# Mutating a minibinder against a cyanobacterial acyltransferase

The target is an acyltransferase from Cyanobacteriota.

Target sequence: MTLHPKVNPTRRYQLACEQMPLAVYREVAAHLQQVRGVQTELIWQQSQTFDYQQSQIGGLWIEQPVDLDATEQRYLETILAFYQERYGLWVTKDPA

Starting binder sequence: MSEEERERRKEEILDEFAEIFVAIFRELKRRILRKMSPEEQEELFKAFLKVMSEMLDELVRILEEE

Structure prediction before any mutation:
């Protein structure tokens, strides 16, 4: 019987860009989700989180493998740097 | 058409547009980028992002004018 493979460890972090429109957040999320092993979720305004509400975007959750392949890491960093250059600084909030 | 319906339609169009980016990026990675050096990959990928970002800007402008 083969041992159950260990799930690859991941880290999660939160980014926000004050000036970024919703449409651009969606674009960023879509690009990031194509980086292998990366998951993203848009953060809606802090008072509500449900399917119908179109609120201010509070940011973007990113979950990525700790050992993300170097090529994929470059894609991720390139995406973030590109949108930072166009829309302003990403503010990071690392959960404890 | 109600204001709510107009906003939902715009959101649907933007969602579909994002899905197109996903499909193109996936195919670009699979069919082209994997055959290139790391330096070539980065260069072409930056160009891809630029094109897609500019197309998004135009789409948003068009939708807001309607």
């Amino acid at each position: 019987m083969t041992l159950h493979p260990k799930v690859n460890p991941t880290r999660r972090y939160q980014l926000a860009c004050e000036q970024m429109p919703l449409a651009v957040y969606r674009e960023v999320a879509a690009h990031l989700q194509q980086v292998r092993g990366v998951q993203t979720e848009l953060i809606w305004q802090q008072s509500q989180t449900f399917d119908y509400q179109q609120s201010q975007i509070g940011g973007l959750w990113i979950e990525q493998p700790v050992d993300l392949d170097a090529t994929e890491q470059r894609y991720l960093e390139t995406i973030l740097a590109f949108y930072q250059e166009r829309y302003g600084l990403w503010v990071t909030k690392d959960p404890a | 058409m109600s204001e709510e319906e107009r906003e939902r339609r715009k959101e649907e169009i933007l969602d579909e547009f994002a899905e197109i980016f996903v499909a193109i990026f996936r195919e670009l990675k699979r069919r082209i980028l994997r055959k290139m050096s790391p330096e070539e990959q980065e260069e072409l990928f930056k160009a891809f992002l630029k094109v897609m970002s500019e197309m998004l800007d135009e789409l948003v402008r068009i939708l807001e004018e309607e």

All structures and outcomes here come from computed predictions of the interface, not from measurements.

## Round 1

Three binder mutations, Glu11 to Gln, Phe21 to Tyr and Leu49 to His, are together predicted to be damaging. In the starting design, Glu11 forms a salt bridge with target Arg26, and Leu49 nestles among target His31, Thr78, Ile79 and Phe82. A polar histidine may suit that largely hydrophobic patch poorly, but the variant cannot be placed reliably on the target. The starting design remains the current lead.

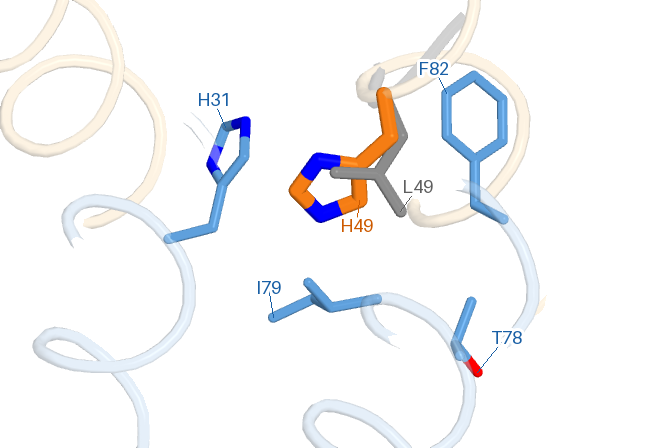
Leu49 to His overlaid on the earlier pose, with the old side chain gray, the new one orange, and target His31, Thr78, Ile79 and Phe82 blue. In every panel, a dashed line is a polar contact in that particular model; some don't hold up in repeat predictions, and the text doesn't count them.

## Round 2

Pairing Asp15 to Gly with Phe21 to Tyr leaves predicted binding essentially unchanged. Glycine gives up a salt bridge to target Arg26. Where Phe21 had no steady partner, tyrosine hydrogen-bonds to target His31 and lies against Gln34. Gain and loss may cancel, and neither mutation is kept.

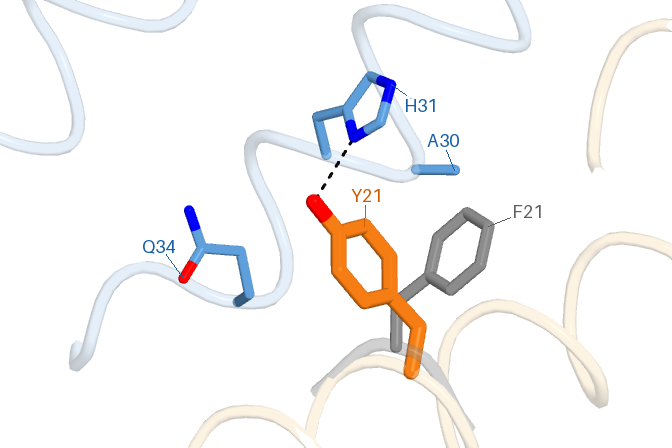
Phe21 to Tyr near target Ala30, His31 and Gln34, with the old binder overlaid on the new pose.

## Round 3

A variant with Phe45 to Leu, Leu49 to Asp and Ser53 to Asn comes out behind in the prediction. The original residues line the binder's second helix, covering the target from Tyr75 to Arg86. No dependable complex emerges, but burying a negative charge at position 49 is a plausible cost.

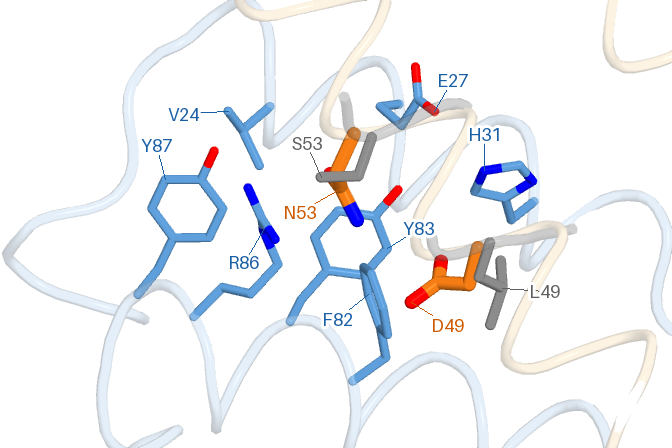
Leu49 to Asp and Ser53 to Asn on the earlier pose, near target His31, Phe82 and Arg86.

## Round 4

Leu33 to Pro with Asp57 to Lys is expected to hurt. Leu33 normally rests on target Tyr75, and Asp57 pairs with target Arg86. Proline could distort the first helix and lysine could repel the arginine, although the variant's placement is too uncertain to confirm either idea.

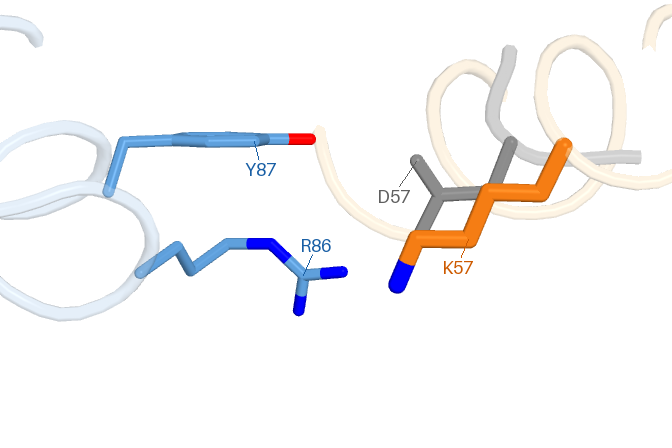
Asp57 to Lys on the earlier pose, beside target Arg86 and Tyr87.

## Round 5

With Phe45 to Leu alone, predicted binding is greatly improved. Leucine keeps the contacts with target Tyr75 and Thr78 but leaves Ile79, which binder Phe25 now reaches. Binder Pro38 and Gln41 also engage target Arg74, suggesting that the smaller side chain lets its neighbors settle closer. This variant becomes the current lead, and the setback in round 3 probably arose from the other mutations.

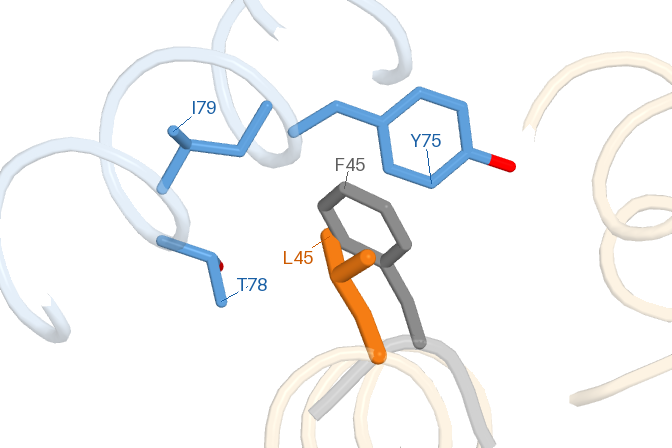
Phe45 to Leu beside target Tyr75, Thr78 and Ile79.

## Round 6

Leu45 to Ile, Phe48 to Ala and Val51 to Arg are jointly predicted to be very damaging. Alanine removes the ring that lay on target His31, and isoleucine branches differently beside target Tyr75 and Thr78. Val51 had no stable target contact. Lost packing is a reasonable guess, but there is no trustworthy model of the complex.

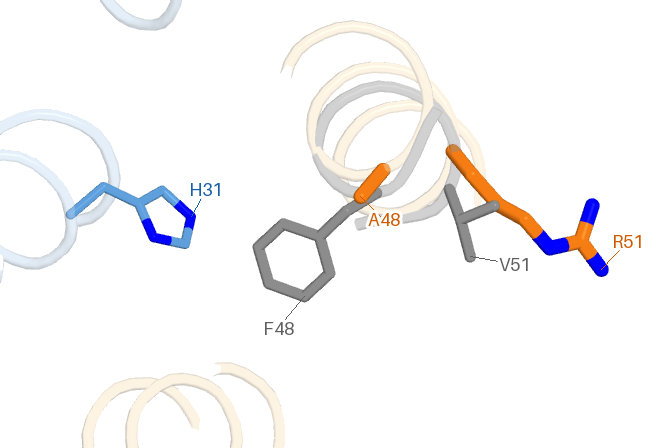
Val51 to Arg and Phe48 to Ala on the earlier pose, with target His31.

## Round 7

The variant carrying Ala18 to Ile and Phe21 to Lys is expected to be a much stronger binder. Isoleucine reaches target Arg26, which alanine did not. Lysine replaces a glancing contact with target His31 by a salt bridge to Glu27. Elsewhere, binder Gln41 and Ser53 gain hydrogen bonds to target Tyr75 and Arg86, respectively, while binder Glu11 loses its salt bridge. Either mutation could drive the gain, and both join the current lead.

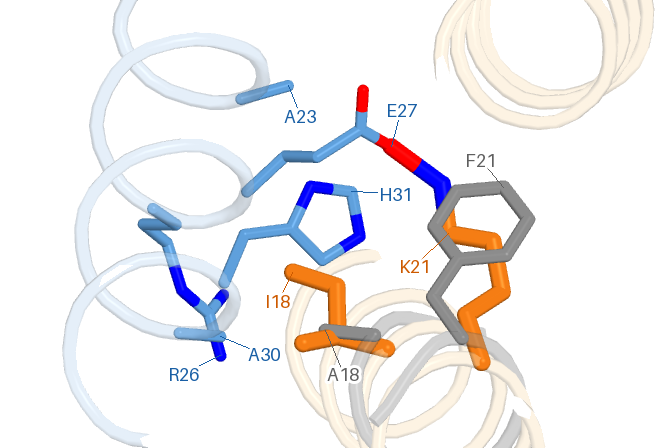
Phe21 to Lys and Ala18 to Ile near target Arg26, Glu27 and His31.

## Round 8

Mutating the binder's Phe25 to Met, Arg26 to Gly and Leu56 to Met sharply reduces predicted binding. Met25 keeps the ring's partners, but Met56 loses its hold on target Val24 and Glu27, and binder Met52 and Ser53 shed packing too. Position 26 still only brushes target Gln34, though glycine may destabilize the helix.

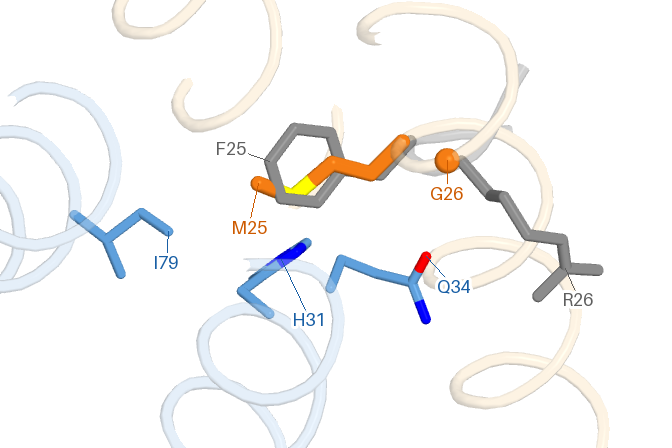
Binder Phe25 to Met and Arg26 to Gly near target His31, Gln34 and Ile79.

## Round 9

Val22 to Thr plus Glu42 to Thr comes out far behind in the prediction. Val22 sits against target Ala30 and Gln34, whereas Glu42 merely grazes target Thr78. A hydroxyl may be unwelcome in valine's place, and threonine favors helices only weakly, but without a reliable pose the cause stays open.

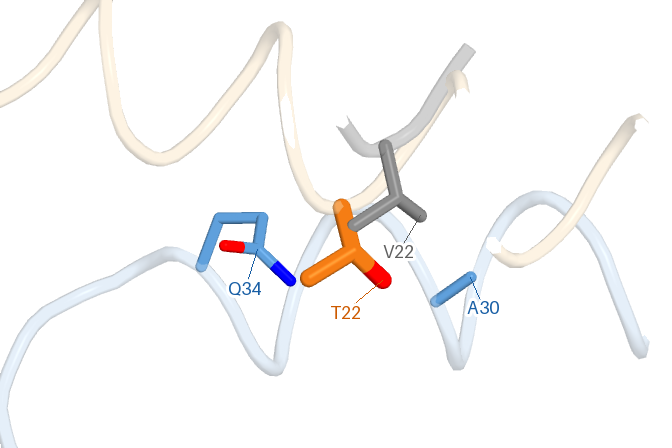
Val22 to Thr on the earlier pose, facing target Ala30 and Gln34.

## Round 10

Leu33 to Thr and Lys46 to Leu are together expected to hurt badly. Thr33 trades packing against target Tyr75 for a hydrogen bond, and binder Gln41 also stops packing against that ring. Leu46 keeps target Thr78 and adds Phe82, which apparently cannot compensate for uncovering the tyrosine.

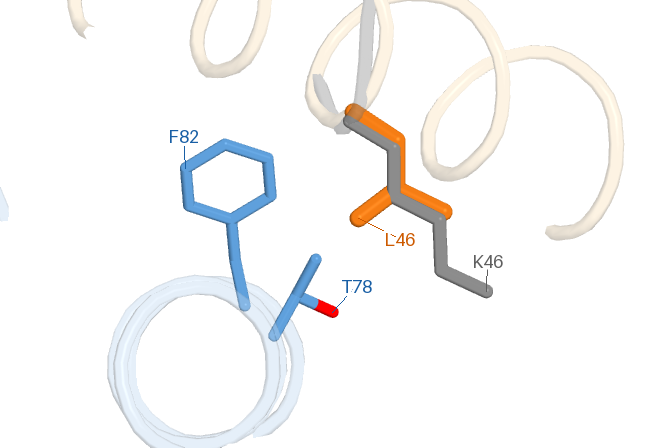
Lys46 to Leu beside target Thr78 and Phe82.

## Round 11

Combining Lys21 to Asn, Ser53 to Trp and Asp57 to Val is predicted to be advantageous. Serine touched target Phe82 and Arg86; tryptophan also spreads across Tyr83 and Tyr87, hydrogen-bonding to the latter. Asn21 holds target Glu27 by a hydrogen bond in place of a salt bridge. Val57 forfeits the bridge to target Arg86, while binder Glu11 regains its own to target Arg26. The broad aromatic contact plausibly outweighs the losses, and all three mutations enter the current lead.

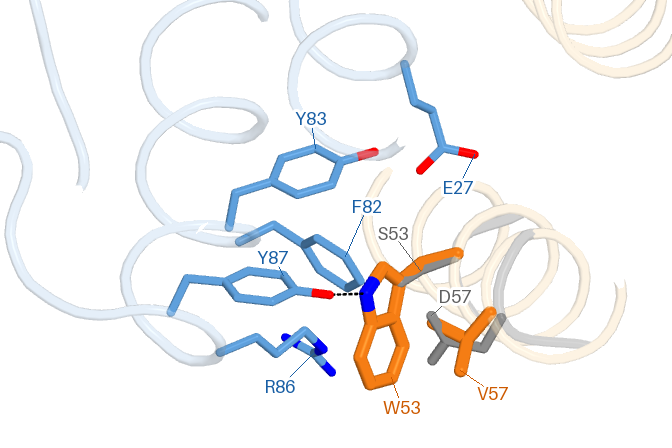
Ser53 to Trp and Asp57 to Val near target Phe82, Tyr83, Arg86 and Tyr87.

## Round 12

With Asn21 to Met, Arg31 to Asn and Trp53 to Ser, the design is expected to be a much weaker binder. Met21 lies against target Glu27 and His31 without the former hydrogen bond, and binder position 31 stays out of contact. Of tryptophan's partners, serine retains only target Phe82, probably the main loss.

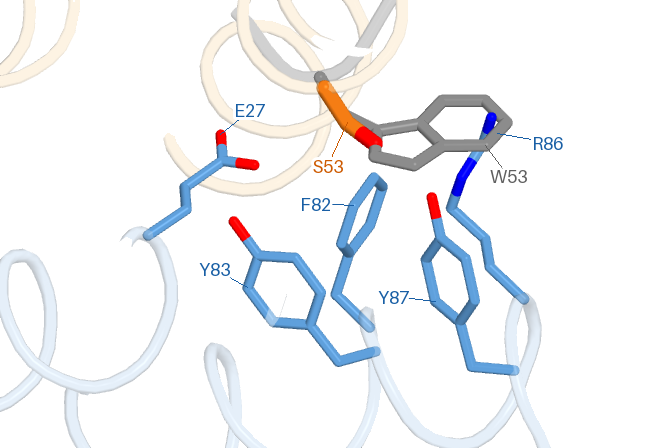
Trp53 to Ser opposite target Phe82, Tyr83, Arg86 and Tyr87.

## Round 13

The binder mutations Arg26 to Asn, Gln41 to His and Trp53 to Asn greatly reduce predicted binding. Asn26 packs more fully against target Gln34, but His41 lets go of target Arg74 and Tyr75. Asn53 hydrogen-bonds to target Glu27 and Tyr87 while losing Tyr83 and Arg86. The new contacts seem a poor exchange, though no single mutation can be blamed.

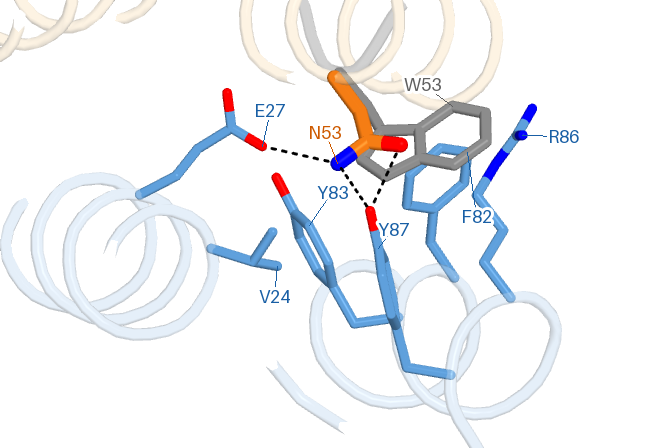
Trp53 to Asn among target Glu27, Phe82, Tyr83, Arg86 and Tyr87.

## Round 14

Val22 to Arg is predicted to be tolerated, with no clear gain. Arginine only skims target Ala30, Gln33 and Gln34, but binder Ile18, Asn21 and Leu56 pick up contacts that may offset valine's lost packing. The current lead keeps valine.

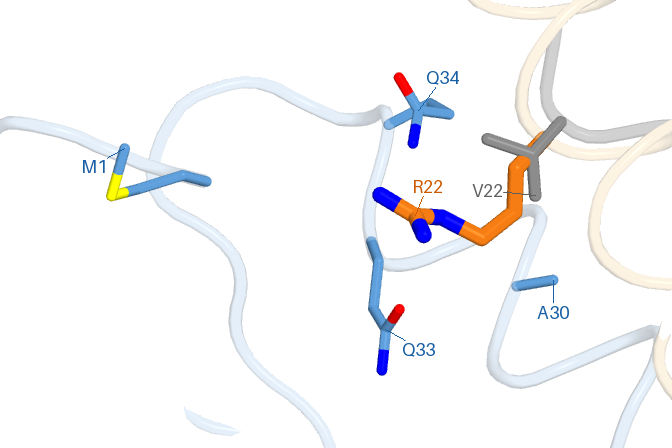
Val22 to Arg near target Ala30, Gln33 and Gln34.

## Round 15

On its own, Asp15 to Gln is expected to hurt severely. Neutral glutamine cannot reproduce the salt bridge to target Arg26, and the binder finds no convincing position. Yet glycine here was tolerated alongside Tyr21 in round 2, so the charge's value may depend on the surrounding design.

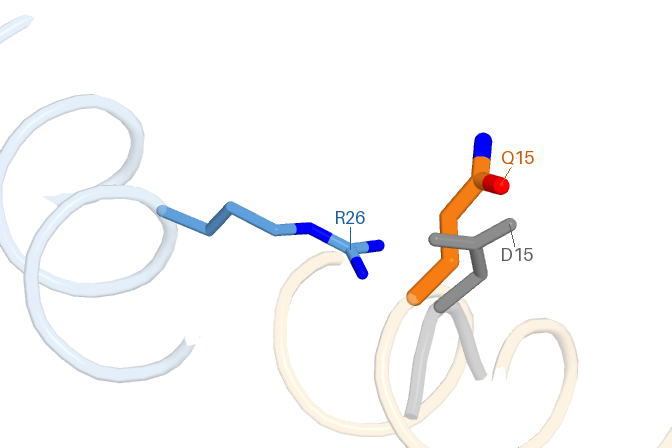
Asp15 to Gln on the earlier pose, beside target Arg26.

## Round 16

Val22 to Glu falls far behind in the prediction. Valine's contacts with target Ala30 and Gln34 give way to an uncertain pose. Since arginine is tolerated, size alone is an unlikely explanation; a negative charge may be disfavored one helical turn from target Glu27.

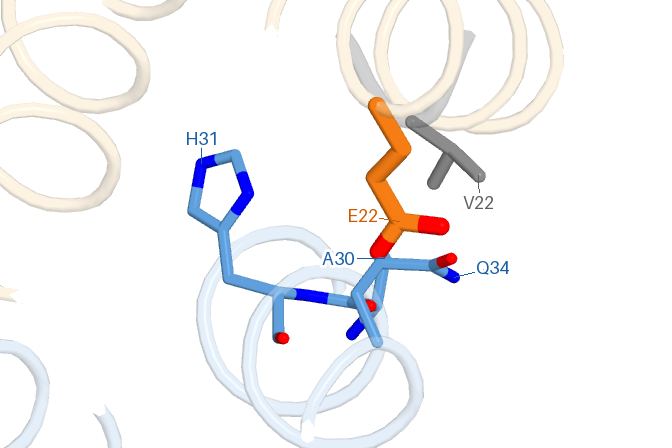
Val22 to Glu on the earlier pose, near target Ala30, His31 and Gln34.

## Round 17

Trp53 to Leu is predicted to be highly damaging. The complex is no longer modelled with confidence, and this single mutation isolates tryptophan's importance. Hydrophobicity alone appears insufficient: leucine lacks both the broad ring that spans target Phe82, Tyr83, Arg86 and Tyr87 and the hydrogen-bond donor for Tyr87.

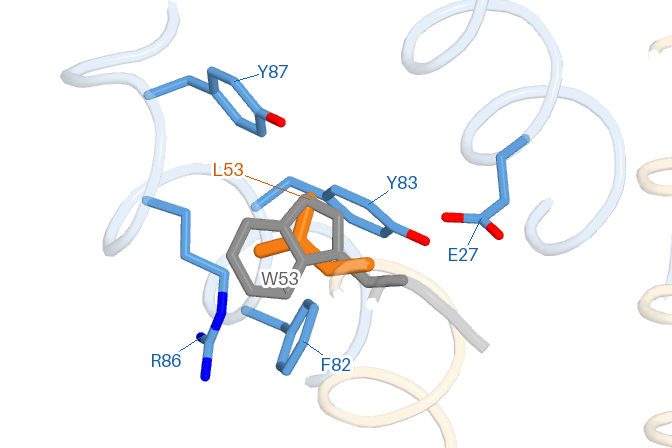
Trp53 to Leu on the earlier pose, facing target Phe82, Tyr83, Arg86 and Tyr87.

## What the target wants from a binder

The best design overall comes from round 11 and is predicted to bind far better than the start. It carries Ala18 to Ile, Phe21 to Asn, Phe45 to Leu, Ser53 to Trp and Asp57 to Val.

Final binder sequence: MSEEERERRKEEILDEFIEINVAIFRELKRRILRKMSPEEQEELLKAFLKVMWEMLVELVRILEEE

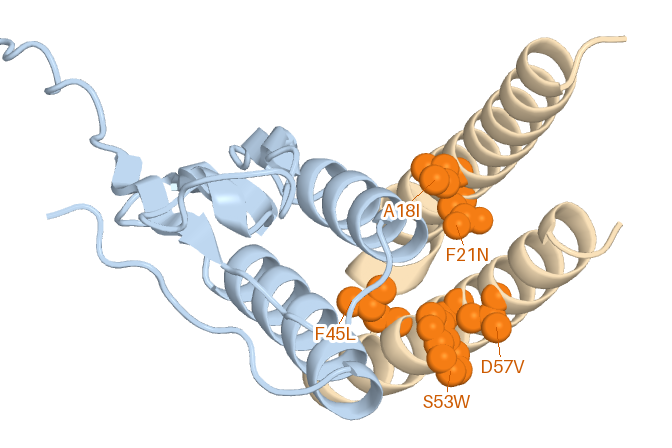
The final complex, with the target pale blue, the binder pale orange and side chains that differ from the start as orange spheres.

On the binder's second helix, the predictions most clearly favor tryptophan at 53, against the target's aromatic cluster, and leucine over phenylalanine at 45. Evidence from combined mutations also supports hydrophobic side chains at 48, 49 and 56, and a hydrogen-bonding glutamine at 41.

On the first helix, the favored design surrounds target Arg26 with acidic Glu11 and Asp15 and nonpolar Ile18, and offers target Glu27 a polar partner at 21. Binder Val22, Phe25 and Leu33 supply packing, while Lys29, never varied, pairs with target Glu72.

The predictions argue against glutamine at binder position 15, glutamate at 22 and smaller replacements for Trp53. More tentatively, they discourage polar residues at 49 and proline or glycine late in the first helix.